Mutations in an antibody Fv against a cytoplasmic protein from Bacillota

An arginine in a loop of the target, a cytoplasmic protein from Bacillota, lies where the heavy and light chains of the starting antibody Fv meet. All structures described here are computed models of the two proteins together, and every binding outcome is predicted from them rather than measured.

Target sequence: MGKSEINEEGIWTYIDWEIPPNQVSYPGGFPDFKSAGLVRQEVPIGEFNRYDIDFAKADELAPNGPKLDENTWHHHEDLTTMQEVNKEMHRRFRHMGGMSLAKKLKD

Starting Fv: VH: QVQLVQSGAEVKKPGASVKVSCKAFGYSDGLITIHWVRQAPGQGLEWVGWIVLDEIVKNYAQKFQGRVTMTRDTSISTAYMELSRLRSDDTAVYYCARHEFDEDTGEIRDYWGQGTMVTVSS VL: DIQMTQSPSSVSASVGDRVTIACRASQSILKFLNWYQQRPGKAPQLLIYAASRLQSGVPSRFSGSGSGTDFTLTINSLQPEDFATYYCQQYYTRSDTFGGGTKLEIK

This is the structural model for those sequences.
């Protein structure tokens, strides 16, 4: 079972059940995969377009080559950078962040 | 699987606004972009704009800049297109189309609403 | 905006014929081109994406080719249900554009 914490600055962190555990903080409600050590590479692709184009651009421009089959591209909140993250980690922590952000926006 | 249902036909006077809704039924876990496309009677397809459903990224055709707004309410699976300062040459069927991208396979699936006739007449 | 020039504007053909429809972009769009079919009174339907990839359920008699600026849609053995209008669409830029359409009529 994972757990979540909030620090004195109002920043959420989710800690998963792995050994050793992964931790992802959500400054501004967005998952910080880079600080969590979960980013294989980052790729500036310019102004975001639709998913299929952005994935193709990221694969083409990636400094360490196209993403691995077990990974996916995460659209960074700067709206110009793609981050390569493991599919399961992306789903795990994006899901938590998405729920937290939606809850904040409704409050 | 996914079905798109659009709001009903509208008759408007020049200078008015119209808001067309597009509600999705069914489940999908693909990455989604909503396109709005119009077709004047006897004419071809004309792109109006697109909005990415899960992110605040969108773009409009130049001729509609300043007159069109595309929004979405993900809690009810509905996208909207609002067109203001209507002119007689805005008379057309307005379609919503949903592109789903499978990030694992690279496949695209599309779904289209039934179209909404917007008539602008005196 | 990228202009898409579609030719011919109409074509008459018989069942069993091979039909080729051309689409030219005013600048390179790499492979980011869709082909749509629109039967009379119906919404359009995607046939081909990424210039040459058939959407699931599309008959193999349809094929797409090209990259850069010159693209073709081919129907190898025309069937009665293929009489429709066909549109190309570029989606390389953030501002999509459609070709003018090609009406395929029975002879």
């Amino acid at each position: 079972m994972g757990k979540s914490e909030i620090n004195e600055e109002g920043i959420w962190t989710y800690i998963d059940w792995e050994i050793p555990p992964n931790q992802v903080s959500y400054p501004g409600g967005f998952p910080d995969f880079k600080s969590a050590g979960l980013v294989r590479q980052e790729v500036p692709i310019g102004e975001f377009n639709r998913y299929d184009i952005d994935f193709a651009k990221a694969d083409e421009l990636a400094p360490n080559g196209p993403k691995l089959d077990e990974n996916t591209w995460h659209h960074h909140e700067d709206l110009t950078t793609m981050q390569e993250v493991n599919k399961e980690m992306h789903r795990r922590f994006r899901h938590m962040g998405g729920m937290s952000l939606a809850k904040k926006l409704k409050d | 699987q996914v079905q798109l249902v659009q709001s009903g036909a509208e008759v408007k006077k020049p200078g008015a606004s119209v808001k067309v809704s597009c509600k999705a039924f069914g489940y999908s876990d693909g990455l989604i972009t909503i396109h709005w496309v119009r077709q004047a009677p006897g004419q071809g397809l004309e792109w109006v704009g697109w909005i990415v459903l899960d992110e605040i990224v969108k773009n409009y055709a130049q001729k509609f800049q300043g007159r069109v707004t595309m929004t979405r309410d993900t809690s009810i699976s509905t996208a909207y297109m609002e067109l203001s300062r209507l002119r007689s040459d805005d008379t057309a069927v307005y379609y919503c189309a949903r592109h789903e991208f499978d990030e694992d396979t690279g496949e695209i699936r599309d779904y289209w609403g039934q179209g909404t006739m917007v008539t602008v007449s005196s | 905006d990228i202009q898409m020039t579609q030719s011919p504007s109409s074509v008459s053909a018989s069942v069993g014929d091979r039909v080729t429809i051309a689409c030219r972009a005013s600048q390179s769009i790499l492979k980011f081109l869709n082909w749509y079919q629109q039967r009379p009174g119906k919404a359009p339907q995607l046939l081909i994406y990424a210039a040459s990839r058939l959407q699931s359920g599309v008959p193999s008699r349809f094929s797409g080719s090209g990259s850069g600026t010159d693209f073709t849609l081919t129907i190898n053995s025309l069937q009665p249900e293929d009489f429709a209008t066909y549109y190309c669409q570029q989606y390389y830029t953030r501002s999509d554009t459609f070709g003018g359409g090609t009406k395929l009529e029975i002879k």

Binder residues carry H: for the heavy chain or L: for the light chain, and target residues have no prefix. Numbering is sequential along each chain rather than by an antibody scheme.

The arginine, R50, initially rests against H:T33, H:H35, H:W50 and H:V52 and forms a salt bridge with L:D96. Loop residues E47, F48 and N49 precede it, and a helix from Y51 to A56 follows. Each candidate is made from the working design, the best one so far, and compared with it.

L:R94M, in CDR-L3, is predicted to destabilize the complex. The original arginine lies against E47 and N49, forms a salt bridge with E47 and hydrogen-bonds to the F48 backbone. Methionine can replace neither polar interaction, a plausible cause, although the candidate cannot be placed reliably on the target.

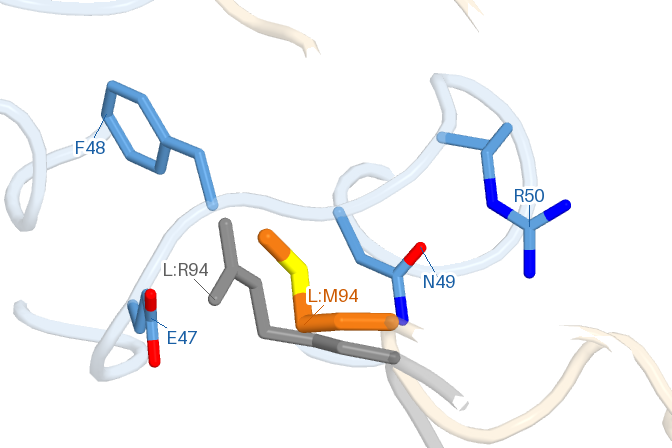
L:R94M beside E47, F48, N49 and R50, with the old side chain in gray, the new one in orange and target residues in blue. Throughout, dashed lines are the polar contacts of just the one model drawn; a bond that most other predictions lack is treated as absent in the text.

With H:F101R in CDR-H3, computed binding goes down sharply. Phenylalanine covers Y51, D52 and F55 on the target helix. Arginine might in principle pair with D52, but no dependable binding geometry emerges. A flexible, charged side chain probably substitutes poorly for a ring beside two aromatic residues.

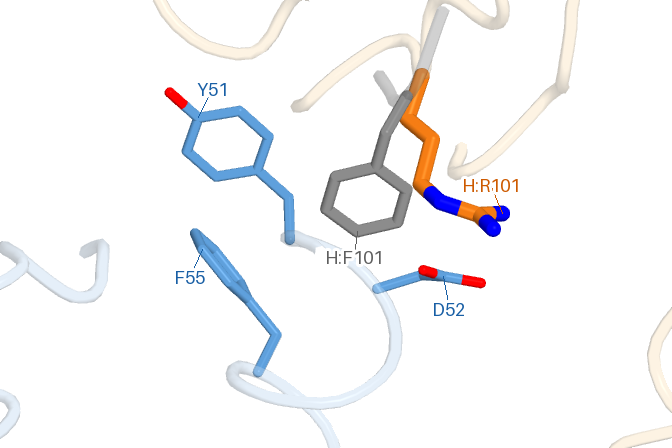
H:F101R, overlaid on the working design's pose, with Y51, D52 and F55.

The CDR-H2 mutation H:W50Y is disfavored by the calculation. Tryptophan lies against N49 and R50, and its broad, electron-rich ring is generally a good partner for arginine. The smaller tyrosine may cover this loop less well, though the model is too uncertain to show its contacts.

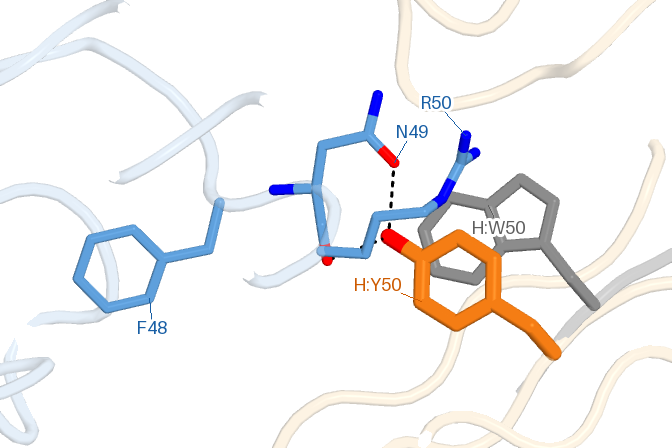
H:W50Y near F48, N49 and R50.

Combining H:T33I, L:F32Y and L:Y92L has a strongly negative predicted effect. In the working design, H:T33 touches R50, L:F32 meets I53 and A56, and the L:Y92 backbone hydrogen-bonds to N49. The candidate has no trustworthy pose for comparison, and the loss cannot be assigned to any one mutation.

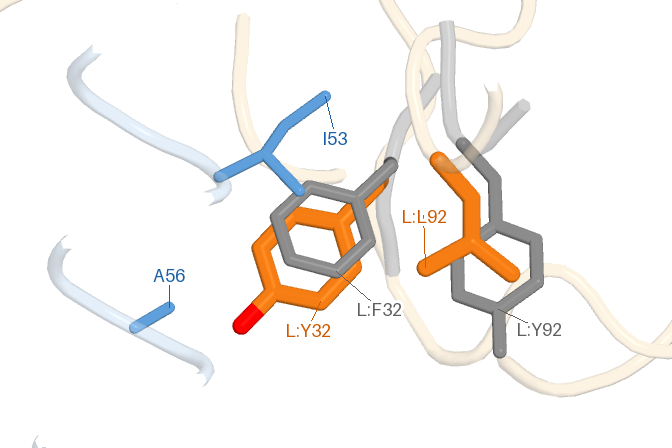
L:F32Y and L:Y92L, overlaid on the working design's pose, with I53 and A56.

H:V52M, in CDR-H2, is predicted to stabilize the complex greatly. Methionine keeps valine's contacts with R50 and Y51 and also reaches H75 on a target strand. Nearby, H:D54 now meets R94, H:I56 meets F30 and H:V57 meets H75, while H:T33 eases away from R50 and L:F32 leaves A56. The longer, flexible nonpolar side chain appears to let the loop settle over a wider surface. This candidate becomes the working design.

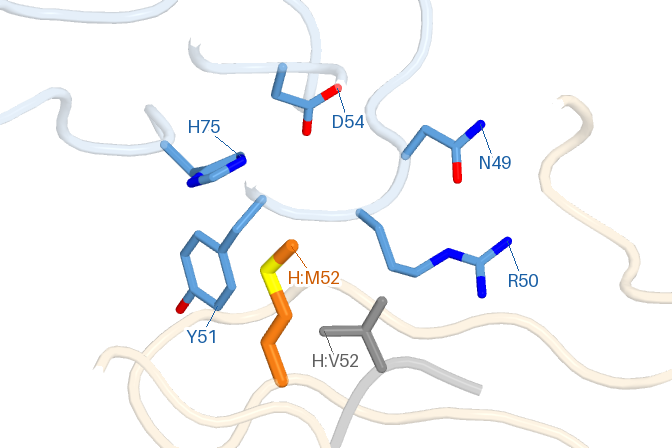
H:V52M among N49, R50, Y51, D54 and H75.

L:Y91F, in CDR-L3, leaves computed binding about level. The ring still contacts R50 and I53, but its hydrogen bond to D52 goes with the hydroxyl, and its backbone bond moves from R50 to N49. New hydrogen bonds from L:Y49 to D52 and L:Q89 to R50 may offset this and other losses, including H:W50 against R50. Tyrosine is retained.

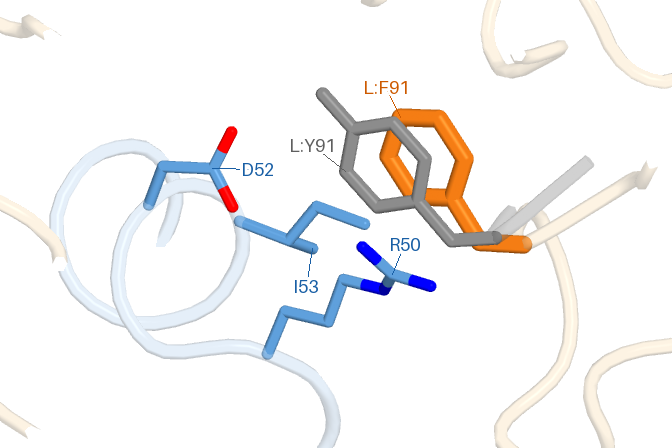
L:Y91F with R50, D52 and I53.

Made alone, the CDR-L1 mutation L:F32Y is favored by the calculation. Either ring rests on I53, so the local contacts do not explain the gain. Elsewhere, H:E103 acquires a salt bridge with R91, which may contribute, and L:R94 loses packing against F48. The mutation is carried forward, showing that a member of a disfavored combination can help in another setting.

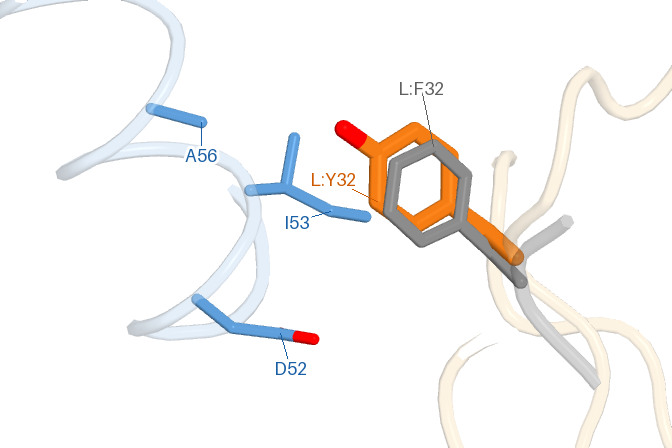
L:F32Y beside D52, I53 and A56.

When H:T33I is made alone in CDR-H1, computed binding goes down. Threonine only grazes R50 and Y51, whereas isoleucine packs against both. However, H:M52 loses contact with R50, H:I108 leaves D52, and the L:Y91 backbone no longer bonds to R50. The added bulk seems to gain its contacts at its neighbors' expense in this design.

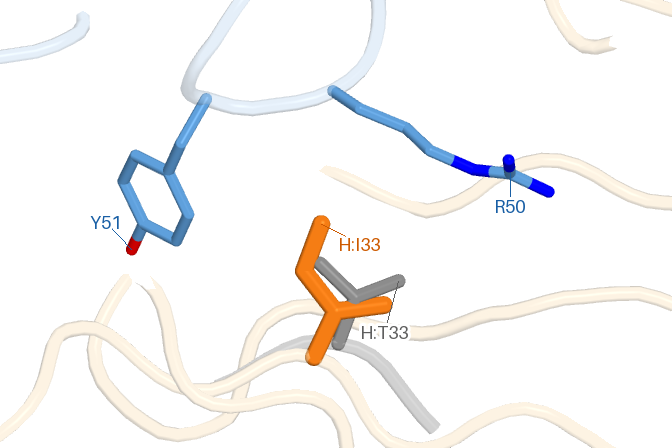
H:T33I next to R50 and Y51.

Together, H:I56G, H:E103D and L:D96E have a positive predicted effect. Glycine gives up isoleucine's contacts with F30, E77 and L79. The shorter H:D103 still touches F55 and K87, hydrogen-bonds to T72 and pairs with R91, and the longer L:E96 keeps the salt bridge to R50.

The pose shifts, adding a salt bridge from H:D54 to R94 and hydrogen bonds from H:N59 to the F48 backbone and from H:H99 to R50. These may outweigh the loss of H:I108 against D52 and of the backbone bonds from L:Y91 and L:T93 to R50. No single mutation can be credited, and all three enter the working design.

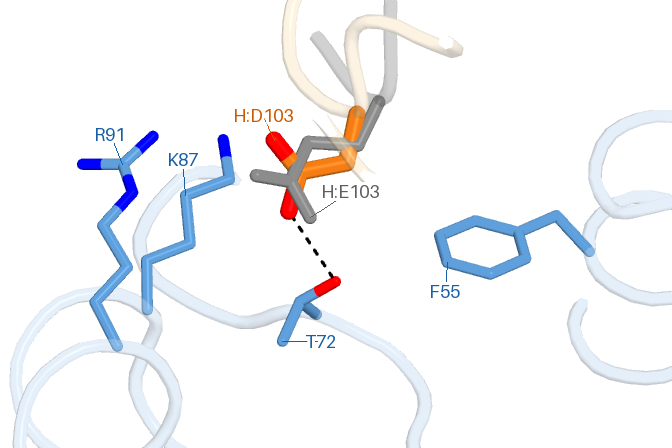
H:E103D with F55, T72, K87 and R91.

The candidate bearing H:T33I, H:H99E and L:R53K is predicted to bind about as well as the working design. Isoleucine adds packing on R50 and Y51, and glutamate replaces histidine's hydrogen bond to R50 with a salt bridge. Neither L:R53 nor L:K53 engages the target steadily. Hydrogen bonds from L:Y92 to N49 and L:R94 to F48 disappear, perhaps cancelling the gains, and the set is not adopted.

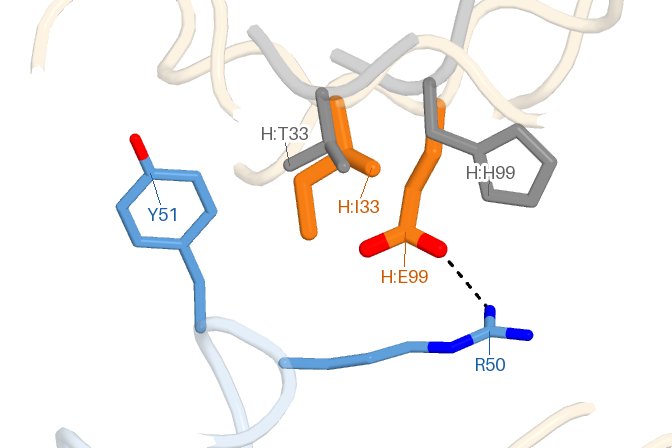
H:T33I and H:H99E near R50 and Y51.

L:Y92V makes little difference to computed binding. This CDR-L3 position bonds to N49 through its backbone, which valine also does, probably explaining the tolerance. The H:N59 bond to F48 is lost, and the working design stays as it is.

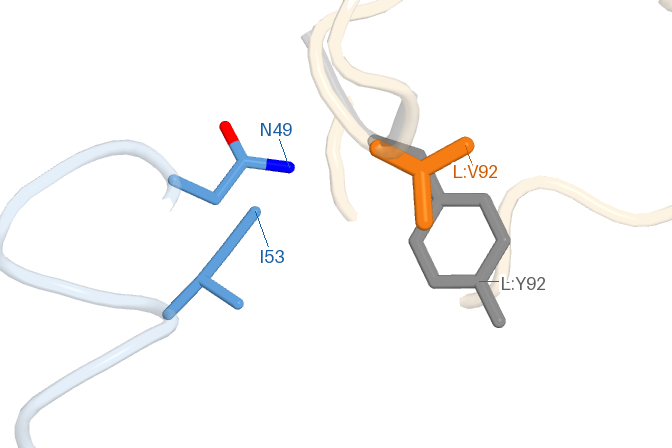
L:Y92V beside N49 and I53.

L:Y91K is predicted to destabilize the complex severely. Tyrosine contacts R50, D52 and I53 and hydrogen-bonds to D52. Lysine contacts only R50, gaining a backbone bond but setting a positive charge close to the arginine's own. H:H35 and H:W50 both lose R50, and H:N59 loses F48. Charge repulsion likely disrupts the pocket around the arginine.

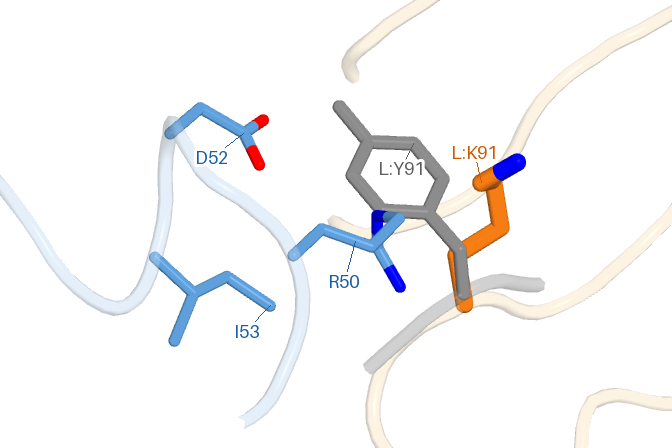
L:Y91K with R50, D52 and I53.

The combination of H:M52K, H:V57L and L:I29V is disfavored by the calculation. Lysine keeps Y51, bonds to the N49 backbone and forms a salt bridge with D54, but gives up methionine's packing on R50 and H75. Leucine keeps F48 and loses H75, while neither L:I29 nor L:V29 makes a steady contact. H:E55 also loses its hydrogen bonds to H75. Releasing that histidine may cost more than the new salt bridge supplies, though the mutations are not tested separately.

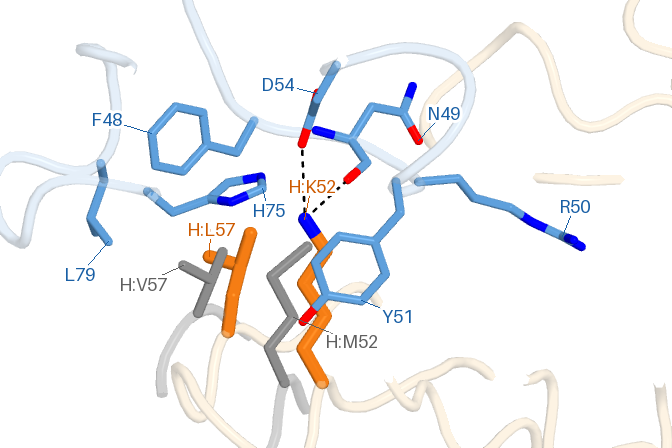
H:M52K and H:V57L with F48, N49, R50, Y51, D54 and H75.

For H:T33I, H:D54E and H:H99E together, the predicted effect is roughly neutral. H:I33 again packs against R50 and Y51, and H:E99 again pairs with R50. H:E54 still touches R94 but lacks aspartate's salt bridge, and some contacts with H75 and the F48 backbone are lost. Gains at the center appear to be balanced by losses around it, and none of these mutations is kept.

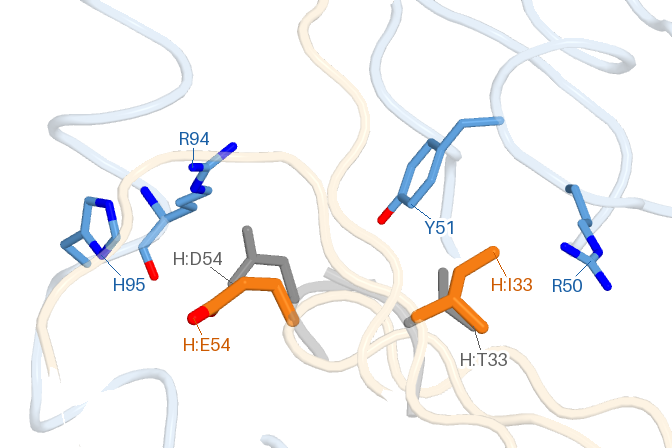
H:D54E and H:T33I with R50, Y51, R94 and H95.

With H:I32R, L:Y32W and L:Q89Y, computed binding falls. H:R32, like the isoleucine before it, only brushes Y51. Tryptophan extends from I53 to D52 and A56, and L:Y89 hydrogen-bonds to R50, which glutamine scarcely reaches. Meanwhile H:W50 loses R50, H:V57 loses H75, and H:E55 loses its bond to the H75 backbone. The larger side chains may collectively displace more useful contacts.

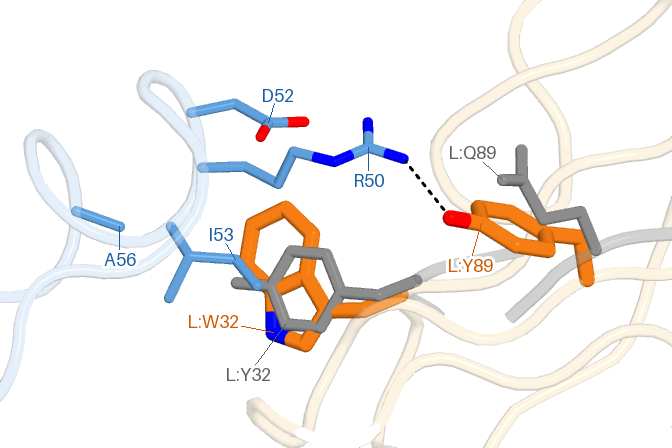
L:Y32W and L:Q89Y near R50, D52, I53 and A56.

A candidate with H:D29K, H:G30A and L:Y91S is neither favored nor disfavored by the calculation. Lysine moves a backbone hydrogen bond from R94 to R91 and lies against R91 despite their like charges, while alanine preserves glycine's backbone bond to R94. Serine keeps R50 but gives up D52 and I53, and H:H35 and H:H99 lose their contacts with R50. L:Y32 now reaches D52, perhaps compensating in part. The L:Y91 ring thus seems dispensable in this combination, which is not carried forward.

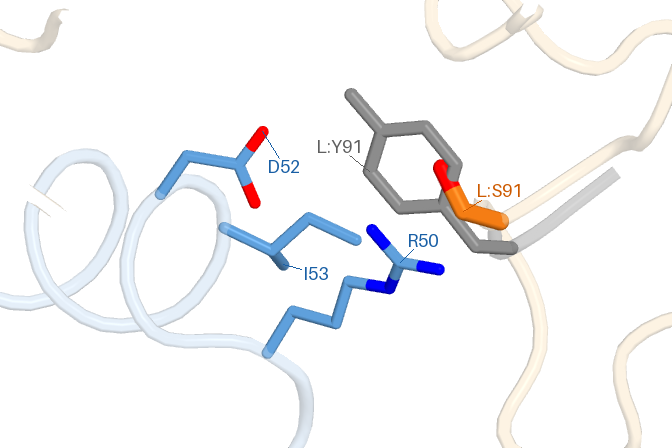
L:Y91S with R50, D52 and I53.

Introducing H:G30L, H:E55L and H:V57L leaves predicted stability essentially unchanged. H:L30 loses the backbone bond to R94, although neighboring H:L31 gains contact there. H:L55 exchanges hydrogen bonds and packing with Y51 and H75 for packing on F30, F48, E77 and L79. H:L57 keeps F48 and trades H75 for L79. Largely nonpolar contacts seem to replace the polar ones at about equal value, and the working design is retained.

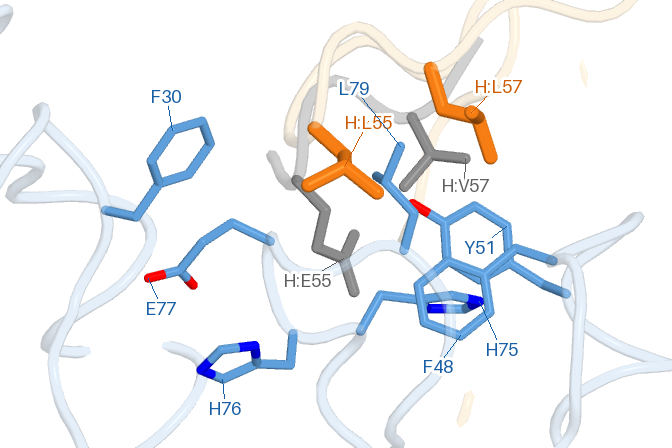
H:E55L and H:V57L among F30, F48, Y51, H75, E77 and L79.

H:F101L has a negative predicted effect. Leucine reaches only Y51, where phenylalanine spans Y51, D52 and F55. In addition, H:D103 loses its packing on F55 and L:Y91 its packing on D52. Taken with the arginine result, this suggests that the site needs both nonpolar character and the breadth of a ring.

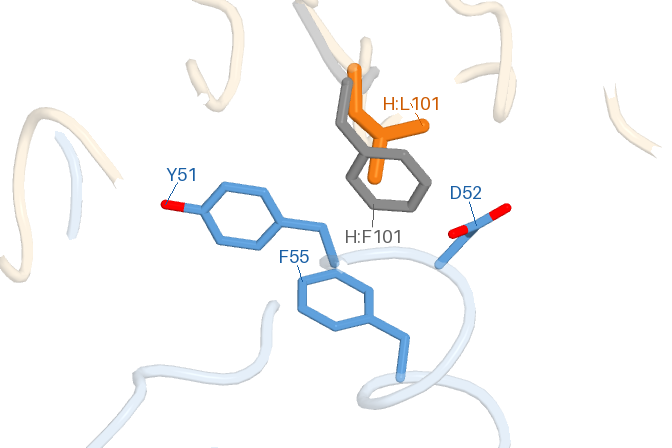
H:F101L beside Y51, D52 and F55.

The best design overall carries H:V52M, H:I56G, H:E103D, L:F32Y and L:D96E. Its computed binding is far better than that of the starting Fv, and its interface is modeled with confidence.

Final Fv: VH: QVQLVQSGAEVKKPGASVKVSCKAFGYSDGLITIHWVRQAPGQGLEWVGWIMLDEGVKNYAQKFQGRVTMTRDTSISTAYMELSRLRSDDTAVYYCARHEFDDDTGEIRDYWGQGTMVTVSS VL: DIQMTQSPSSVSASVGDRVTIACRASQSILKYLNWYQQRPGKAPQLLIYAASRLQSGVPSRFSGSGSGTDFTLTINSLQPEDFATYYCQQYYTRSETFGGGTKLEIK

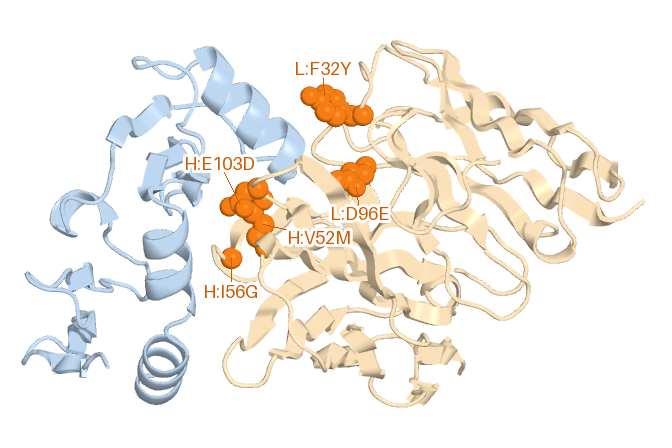
The whole final complex, with the target in pale blue, the binder in pale orange and side chains that differ from the start as orange spheres.

The predictions favor a binder that surrounds R50 with packing from H:W50, H:H35 and H:M52, a hydrogen bond from H:H99 and an acidic partner such as L:E96. On the adjoining helix, they favor the aromatic H:F101 across Y51, D52 and F55, and tyrosine over phenylalanine at L:Y32 beside I53. The largest predicted gain comes from the long, nonpolar H:M52, which extends the interface to H75, where H:E55 and H:V57 also make contact. Around this core, the preferred design matches charges, with L:R94 against E47 and the acidic H:D54, H:D103 and H:D104 against R94, R91 and K87, respectively. There is more latitude at L:Y92, which acts through its backbone, and for the uncharged replacements tried at L:Y91.

The calculations argue against placing lysine beside R50 at L:Y91, removing the charge of L:R94, shrinking H:W50 or giving up the ring of H:F101. They also give no reward for extra bulk or new salt bridges that come at the cost of existing contacts with R50, H75 or the F48 backbone.